A surface that mixes charged and nonpolar groups poses a double problem for a binder: it must cover the nonpolar patches closely, yet replace the water it strips from any polar group it buries. The site considered here, made of helix, strand and loop segments of a bacterial glutaredoxin, is such a surface, and the binder is a nanobody.

The target sequence is: MIRVEIYSKRDCCLCDEAKAVLIKVQREIPFDLHEIDVESRPELYETYKERIPLILINGRPAYKFRVDEAALRRRLAREHAHAPDGRLDAIVE

The starting nanobody is: EVQLVESGGGVVQPGGSLRLSCAASGFSISDYNLYWYRQAAGIERELIASIGVDGSTGYVDSVKGRFTISRDNSENTMYLQMNSLRAEDTGLYYCASFREATLYDLNRRPNWGQGTLVTVSS

Predicted complex (target, then binder):
């Protein structure tokens, strides 16, 4: 399963816009989705306060600030073709 | 206890049809995006069809025009109508569900069924 992580905080218009794109795309293309709240720990806030929203796909940085829906769909299609090992782990159960 | 149970698999001749069901228990599917996967022997599970909470559907090219995904929220069940079946459609068919995320709760894990076997033999 493709893993998507978003680093975000409250009162962040760009973060809300990025989340809305992720939620919309997930209706058609399944992925695990995890939010990391940068305000939950001081070290996260200091590292990411000027880098949010930051979206990682399978642990790799993919987007900063804005997420284009068409680009995301193409990237997820490419990740399905390129990441068979991760899918095998999920299939083993 | 959250559970998905597939049924409707079986042996069918090429060109035949089957209807798969995915019955959910322990939760209502109305807030869930739903998916069908298949797995042929020795290869990884592949996504073949999707249906979102809003009824939007998606299909991979190999099944477009032959397979139809649907959902019936009142019966808490998702379906896959498979027509014009071919030998390459043989495999174990799984349903999966993801609760639709919101801006306030993004963390999601899939629920998986155990699978139902479809065999298309000449």
């Amino acid at each position: 399963m493709i893993r998507v992580e978003i680093y975000s905080k409250r009162d962040c218009c760009l973060c809300d816009e990025a989340k809305a794109v992720l939620i919309k795309v997930q209706r058609e293309i399944p992925f695990d989705l995890h939010e990391i709240d940068v305000e939950s720990r001081p070290e996260l806030y200091e590292t990411y306060k000027e880098r949010i929203p930051l979206i990682l796909i399978n642990g790799r940085p993919a987007y900063k600030f804005r997420v284009d829906e068409a680009a995301l769909r193409r990237r997820l299609a490419r990740e399905h073709a390129h990441a068979p090992d991760g899918r095998l782990d999920a299939i083993v159960e | 206890e959250v559970q998905l149970v597939e049924s409707g698999g079986g042996v069918v001749q090429p060109g035949g049809s089957l209807r798969l069901s995915c019955a959910a228990s322990g939760f209502s599917i109305s807030d869930y995006n739903l998916y069908w996967y298949r797995q042929a022997a020795g290869i990884e599970r592949e996504l073949i069809a999707s249906i979102g909470v809003d009824g939007s559907t998606g299909y991979v090219d190999s099944v477009k025009g032959r397979f139809t995904i649907s959902r019936d929220n009142s019966e808490n069940t998702m379906y896959l109508q498979m027509n014009s079946l071919r030998a390459e459609d043989t495999g174990l068919y799984y349903c999966a569900s993801f609760r639709e995320a919101t801006l306030y709760d993004l963390n999601r894990r899939p629920n998986w069924g155990q699978g139902t076997l479809v065999t298309v033999s000449s």

All structures and effects on binding come from a computational model's assessment of the interface, not from measurement. Residues are numbered sequentially along each chain, without an antibody numbering scheme. Each step makes one mutation in the incumbent, the best design so far, and is judged against it.

The first step is R108H, in the nanobody's CDR3 loop. The model cannot place the starting design reliably on the target, so Arg108 has no contacts to assign. The variant ranks higher and becomes the incumbent. His108 only grazes target Leu33, which seems too little to explain the gain. A shorter, largely neutral side chain may suit the loop's bound shape better than a long, positive one.

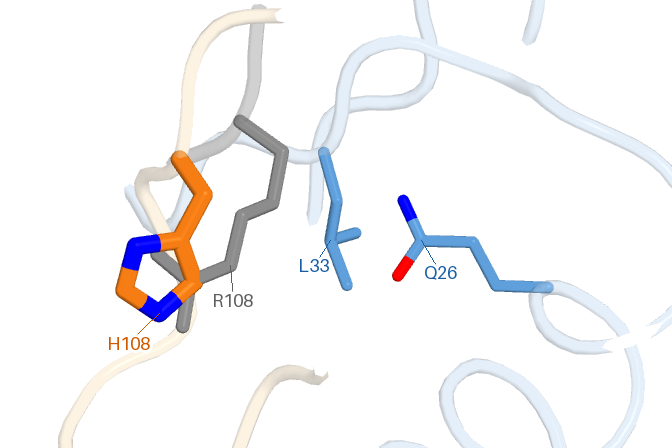
R108H near target Gln26 and Leu33, with the old side chain in gray, the new one in orange and target residues in blue. Dashes in these pictures mark polar contacts in a single prediction; the text counts only contacts that most of the models share.

T102L enlarges a CDR3 threonine that makes glancing contact with target Ile23, a helix residue. The mutation is predicted to be severely damaging, and the complex no longer has a dependable arrangement. Although leucine is a natural partner for isoleucine, there may be no room for it here, or the loop may rely on threonine's branching and hydroxyl group.

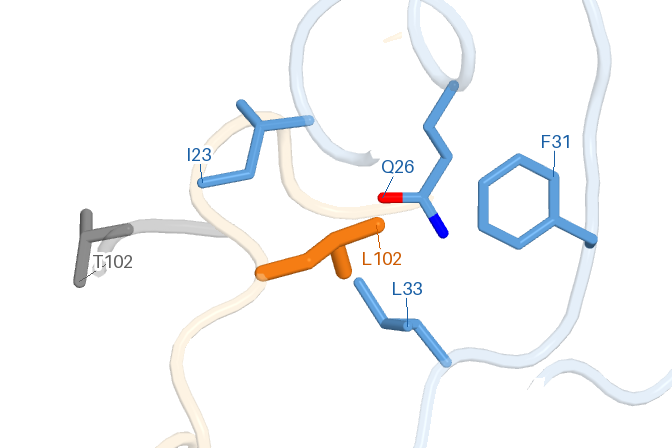
T102L overlaid on the incumbent's pose, with target Ile23, Gln26, Phe31 and Leu33.

Nearby in CDR3, Glu100 lies against target Ile23 and Arg27 and forms a salt bridge with the arginine. E100D keeps the charge but removes one methylene group. This variant ranks far lower, and its position on the target becomes uncertain. The likely lesson concerns reach: a carboxylate must arrive at the proper distance and angle, and the chain that carries it supplies packing of its own.

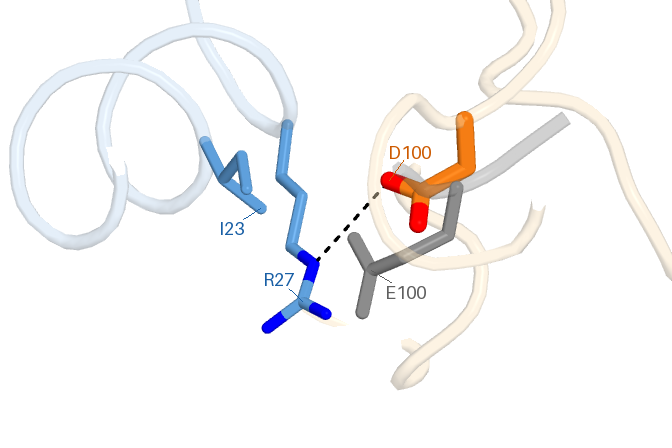
E100D with target Ile23 and Arg27.

G58R adds a long, positive side chain in CDR2, where Gly58 has no consistent contact with the target. The nanobody is predicted to bind much more weakly. No trustworthy complex emerges, so contacts cannot supply the reason. Arginine's bulk or charge may be hard to accommodate where there was only a hydrogen atom.

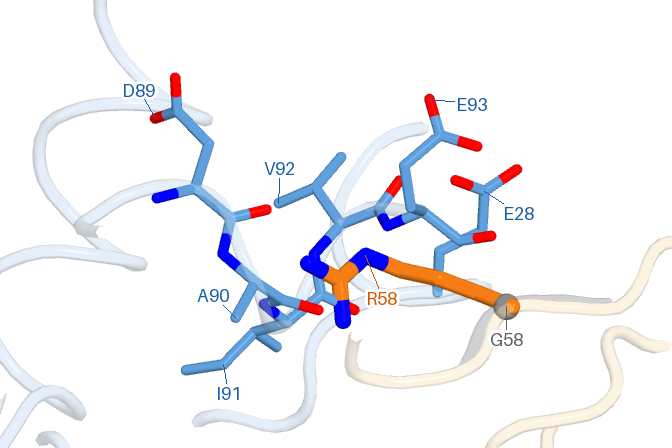
G58R superimposed on the incumbent's pose, with target Glu28 and the segment from Asp89 to Glu93.

H108F exchanges the CDR3 histidine that brushes target Leu33 for a wholly nonpolar ring. The design falls far below the incumbent in rank and loses its defined placement, so His108 stays. Aromatic character alone is evidently insufficient. Since histidine outranks both arginine and phenylalanine, its combination of modest size and polarity may be what matters.

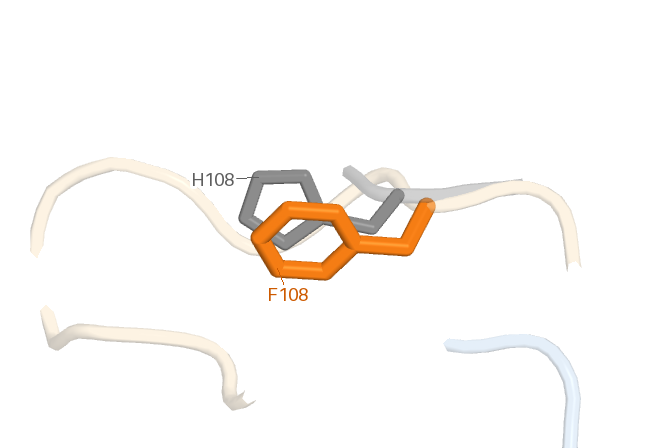
H108F, with no target residue near enough to be drawn.

In CDR1, Asn33 rests against target Arg27, and N33R replaces its small amide with a long, charged side chain. Much weaker binding is predicted, with no settled orientation for the nanobody. An arginine here would plausibly crowd the target's arginine and repel it as well.

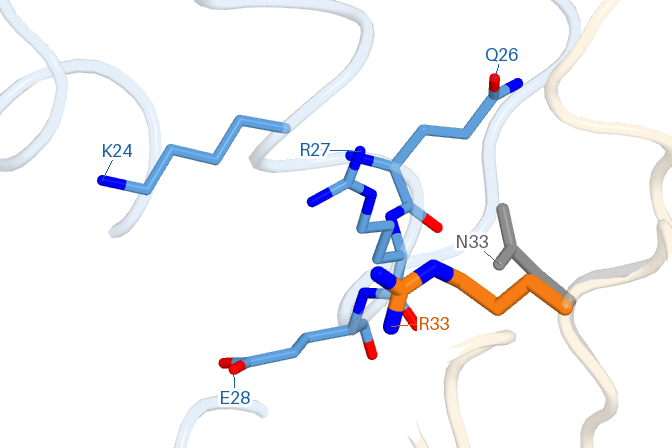
N33R overlaid on the incumbent's pose, with target Lys24, Gln26, Arg27 and Glu28.

S56E puts an acid in place of a CDR2 serine that lightly touches target Arg27 and Glu28. The mutation is predicted to be tolerated, but it offers no clear gain and is not carried forward. Glu56 makes no persistent contact with the target. It probably points into solvent, where a charge costs little and earns little.

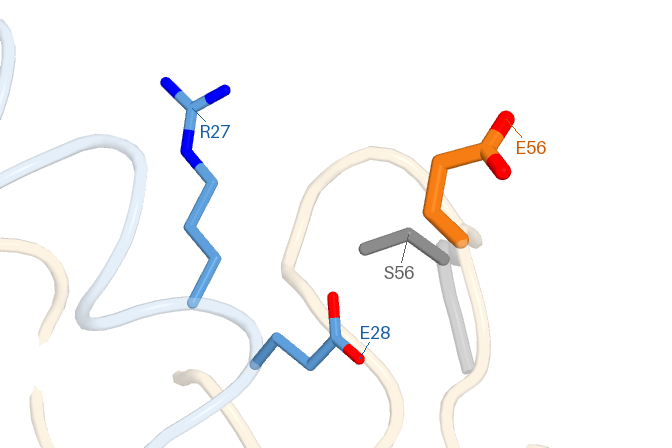
S56E with target Arg27 and Glu28.

G58Y returns to the CDR2 glycine, which lacks a regular partner on the target, and gives it an aromatic ring. The variant ranks about level with the incumbent, which keeps its place. Tyr58 lies against target Glu28, so at least one large side chain can fit. The added packing may merely offset the cost of shielding a charged residue from water; a new contact is not automatically a benefit.

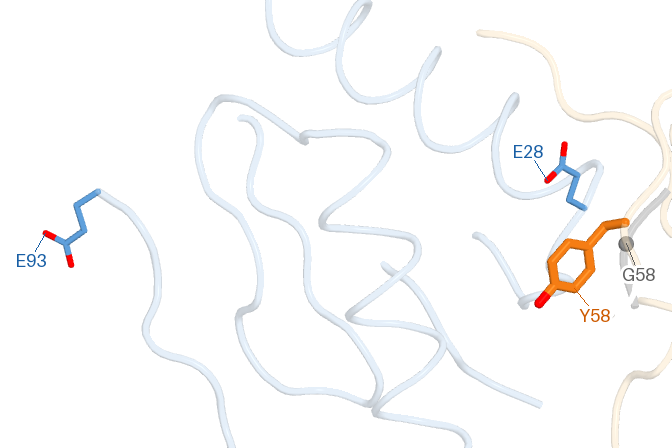
G58Y with target Glu28 and Glu93.

Ala101 in CDR3 sets its methyl group against target Ile23, and A101L offers that residue a larger hydrocarbon. The ranking drops steeply, and the model can no longer dock the nanobody with confidence. Alanine probably fills the available space already, so that leucine would push the loop away from the helix.

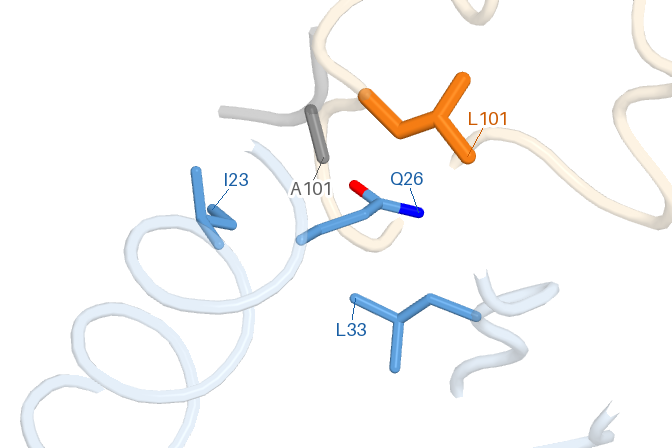
A101L with target Ile23, Gln26 and Leu33.

N33V substitutes a nonpolar residue of similar size for the CDR1 asparagine that adjoins target Arg27. This change is predicted to be highly damaging and leaves the bound geometry unresolved. Excess length cannot be the trouble this time. Valine's branched shape, or its lack of polarity beside a charged group, is a more likely cause.

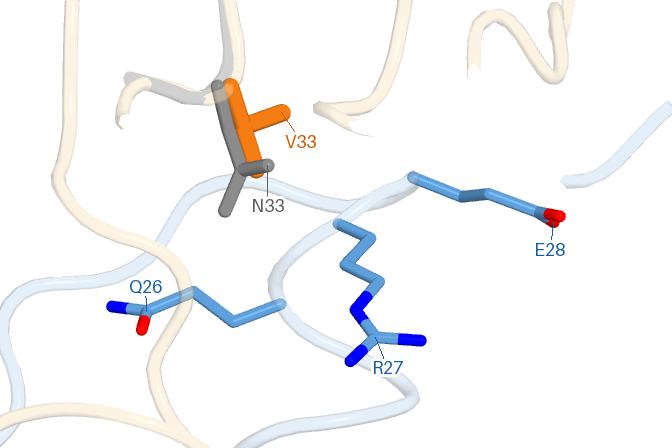
N33V superimposed on the incumbent's pose, with target Gln26, Arg27 and Glu28.

With G58I, a branched hydrocarbon replaces the CDR2 glycine, which has no steady hold on the target. The variant ranks lower, even though Ile58 packs against target Glu28 and binder Ser56 gains a hydrogen bond to the same residue. These contacts do not explain the loss. With tyrosine tolerated and arginine far worse, shape and charge seem to count for more than size, and isoleucine may put too much nonpolar bulk beside the carboxylate.

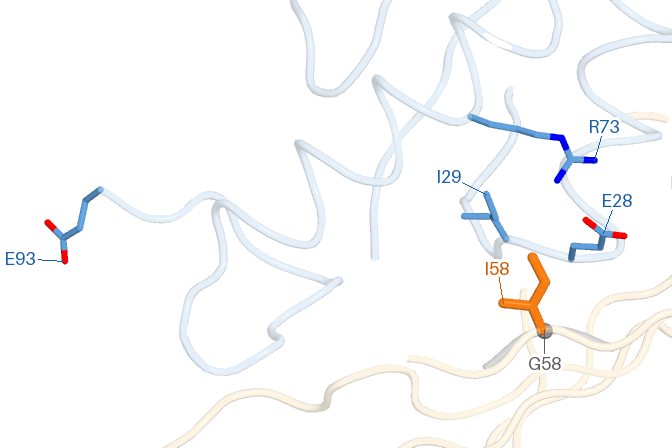
G58I with target Glu28, Ile29, Arg73 and Glu93.

Tyr35 of CDR1 hydrogen-bonds to the backbone of target Gln26 and leans on Pro30 in the adjoining target loop. Y35T retains a hydroxyl but removes the ring. The resulting design is predicted to bind far more weakly and has no well-defined interface. Threonine is presumably too short to deliver its hydroxyl to the backbone, and it offers proline no flat face.

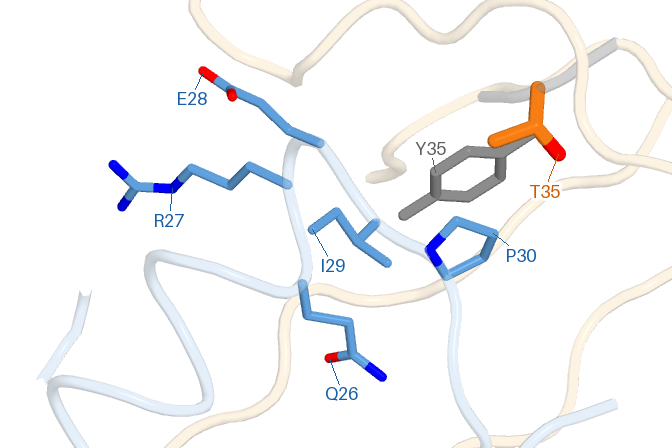
Y35T overlaid on the incumbent's pose, with target residues Gln26 through Pro30.

E100S puts a small, neutral residue in place of the CDR3 glutamate that touches target Ile23 and pairs with Arg27. It ranks far below the incumbent, and no reliable contacts can be assigned. Taken with the aspartate result, this suggests that the position needs glutamate's length, most likely to bring a negative charge to the arginine.

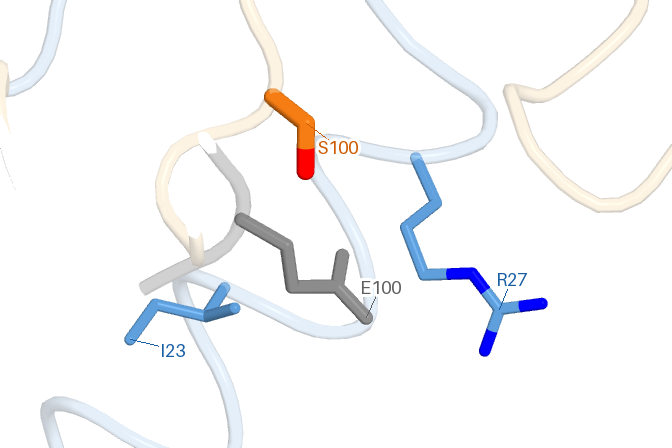
E100S with target Ile23 and Arg27.

Asp54 in CDR2 also lies against target Arg27 and forms its own salt bridge with it. D54S removes that carboxylate. The predicted damage is large, and the nanobody again lacks a convincing placement. The two acids do not appear to be redundant: approaching from different loops, they may together fix the binder's orientation around the arginine.

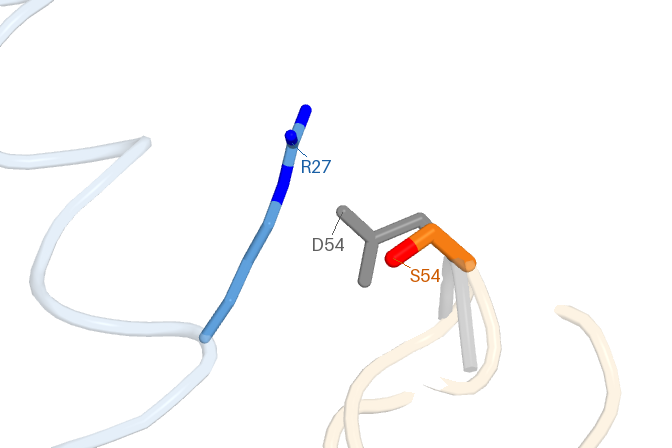
D54S superimposed on the incumbent's pose, with target Arg27.

N33D converts the CDR1 amide beside target Arg27 into an acid of nearly identical shape. Binding is predicted to be much weaker, and the model settles on no clear complex. Binder Asp54 and Glu100 already engage this arginine, so a third negative charge may mainly repel them. All three replacements of Asn33 are consistent with a need for a compact, polar, uncharged residue.

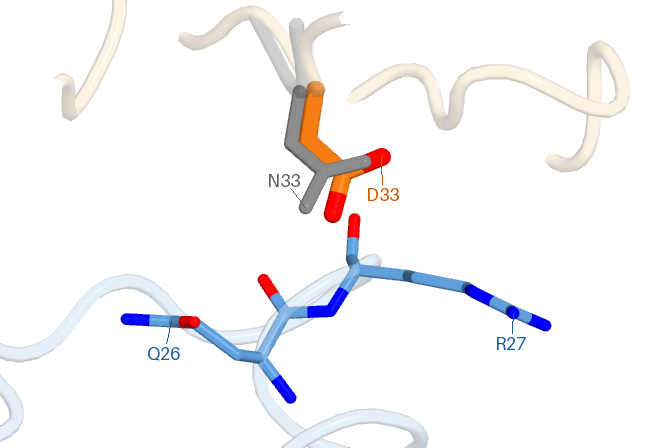
N33D overlaid on the incumbent's pose, with target Gln26 and Arg27.

At the base of CDR3, Phe98 contacts the target's loop residues Met1 and Pro30. F98V keeps the position nonpolar while reducing its volume. The variant ranks far higher and becomes the incumbent, carrying His108 with it. Val98 still meets Met1 but no longer reaches Pro30. Elsewhere, binder Pro110 gains packing against target Met1 and Asp32, while binder Leu106 loses its contact with target Ile23. These shifts suggest that the ring was propping CDR3 in a less favorable position, and that valine lets the loop reseat itself.

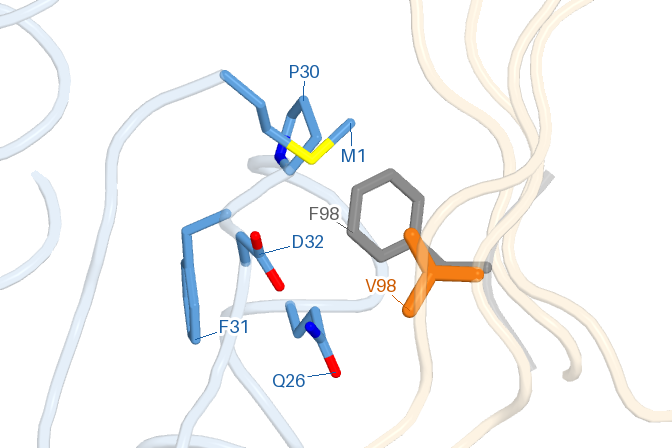
F98V with target Met1, Gln26, Pro30, Phe31 and Asp32.

Y104R, made in the design containing Val98 and His108, replaces a CDR3 tyrosine that has no lasting contact with the target. The mutation is predicted to be advantageous and is kept. Arg104 has no lasting contact either, so direct interactions do not account for the gain. Better solvation of an exposed position, or long-range attraction to acidic target residues, might contribute.

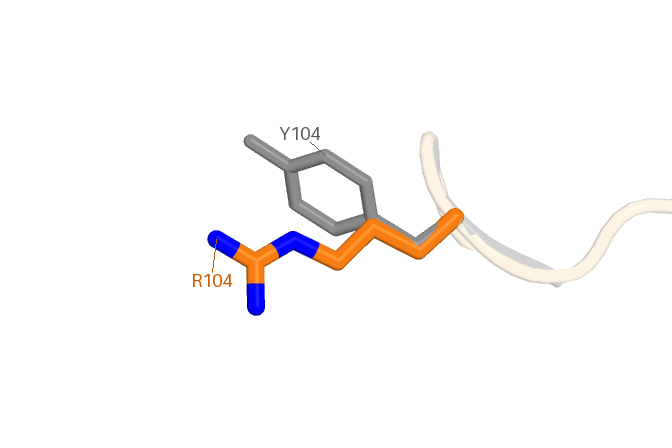
Y104R, with no target residue within drawing distance.

The highest-ranked design of the series is therefore F98V/Y104R/R108H. It is predicted to bind far more tightly than the starting nanobody, and its interface is modelled with confidence.

Its sequence is: EVQLVESGGGVVQPGGSLRLSCAASGFSISDYNLYWYRQAAGIERELIASIGVDGSTGYVDSVKGRFTISRDNSENTMYLQMNSLRAEDTGLYYCASVREATLRDLNHRPNWGQGTLVTVSS

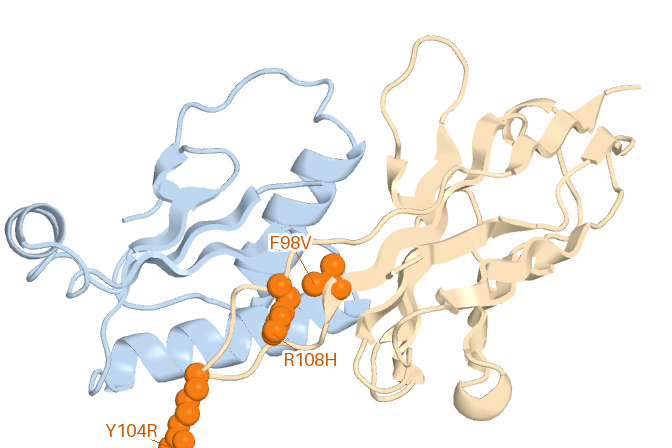
The whole final complex, with the target in pale blue, the binder in pale orange and the side chains that differ from the start as orange spheres.

What the predictions favor above all is a closely matched setting for target Arg27. The binder supplies salt bridges from Asp54 and the longer Glu100, a neutral amide at Asn33, and a backbone-to-backbone hydrogen bond from Gly52. Beside this cluster, binder Tyr35 spans the backbone of target Gln26 and the ring of Pro30, and binder Ser50 bonds to the backbone of target Glu28. Near target Ile23, the small Ala101 and Thr102 are preferred to leucine.

A second, mostly nonpolar patch surrounds target Met1 and Pro30, covered by binder Tyr37, Leu47, Val98, Pro110 and Trp112. Here the predictions strongly prefer a compact aliphatic residue to phenylalanine at position 98. CDR3 also engages a target strand: Asn107 and Arg109 bond to the backbone of target Glu35 and Leu33, respectively, and Arg109 pairs with target Asp32, while binder Leu103 and Leu106 add packing around target Lys19 on the helix. Those four positions are not varied, so their importance is inferred from the modelled structure alone.

At the margins of the interface, the predictions favor histidine at binder position 108 and arginine at 104, and they accept glutamate at 56 or tyrosine at 58 without reward. They argue against shortening Glu100, neutralizing either acid at Arg27, placing a charge or valine at 33, removing the ring at 35, or introducing arginine or isoleucine at 58. On this surface, they reward side chains of fitting length and charge over added hydrophobic bulk.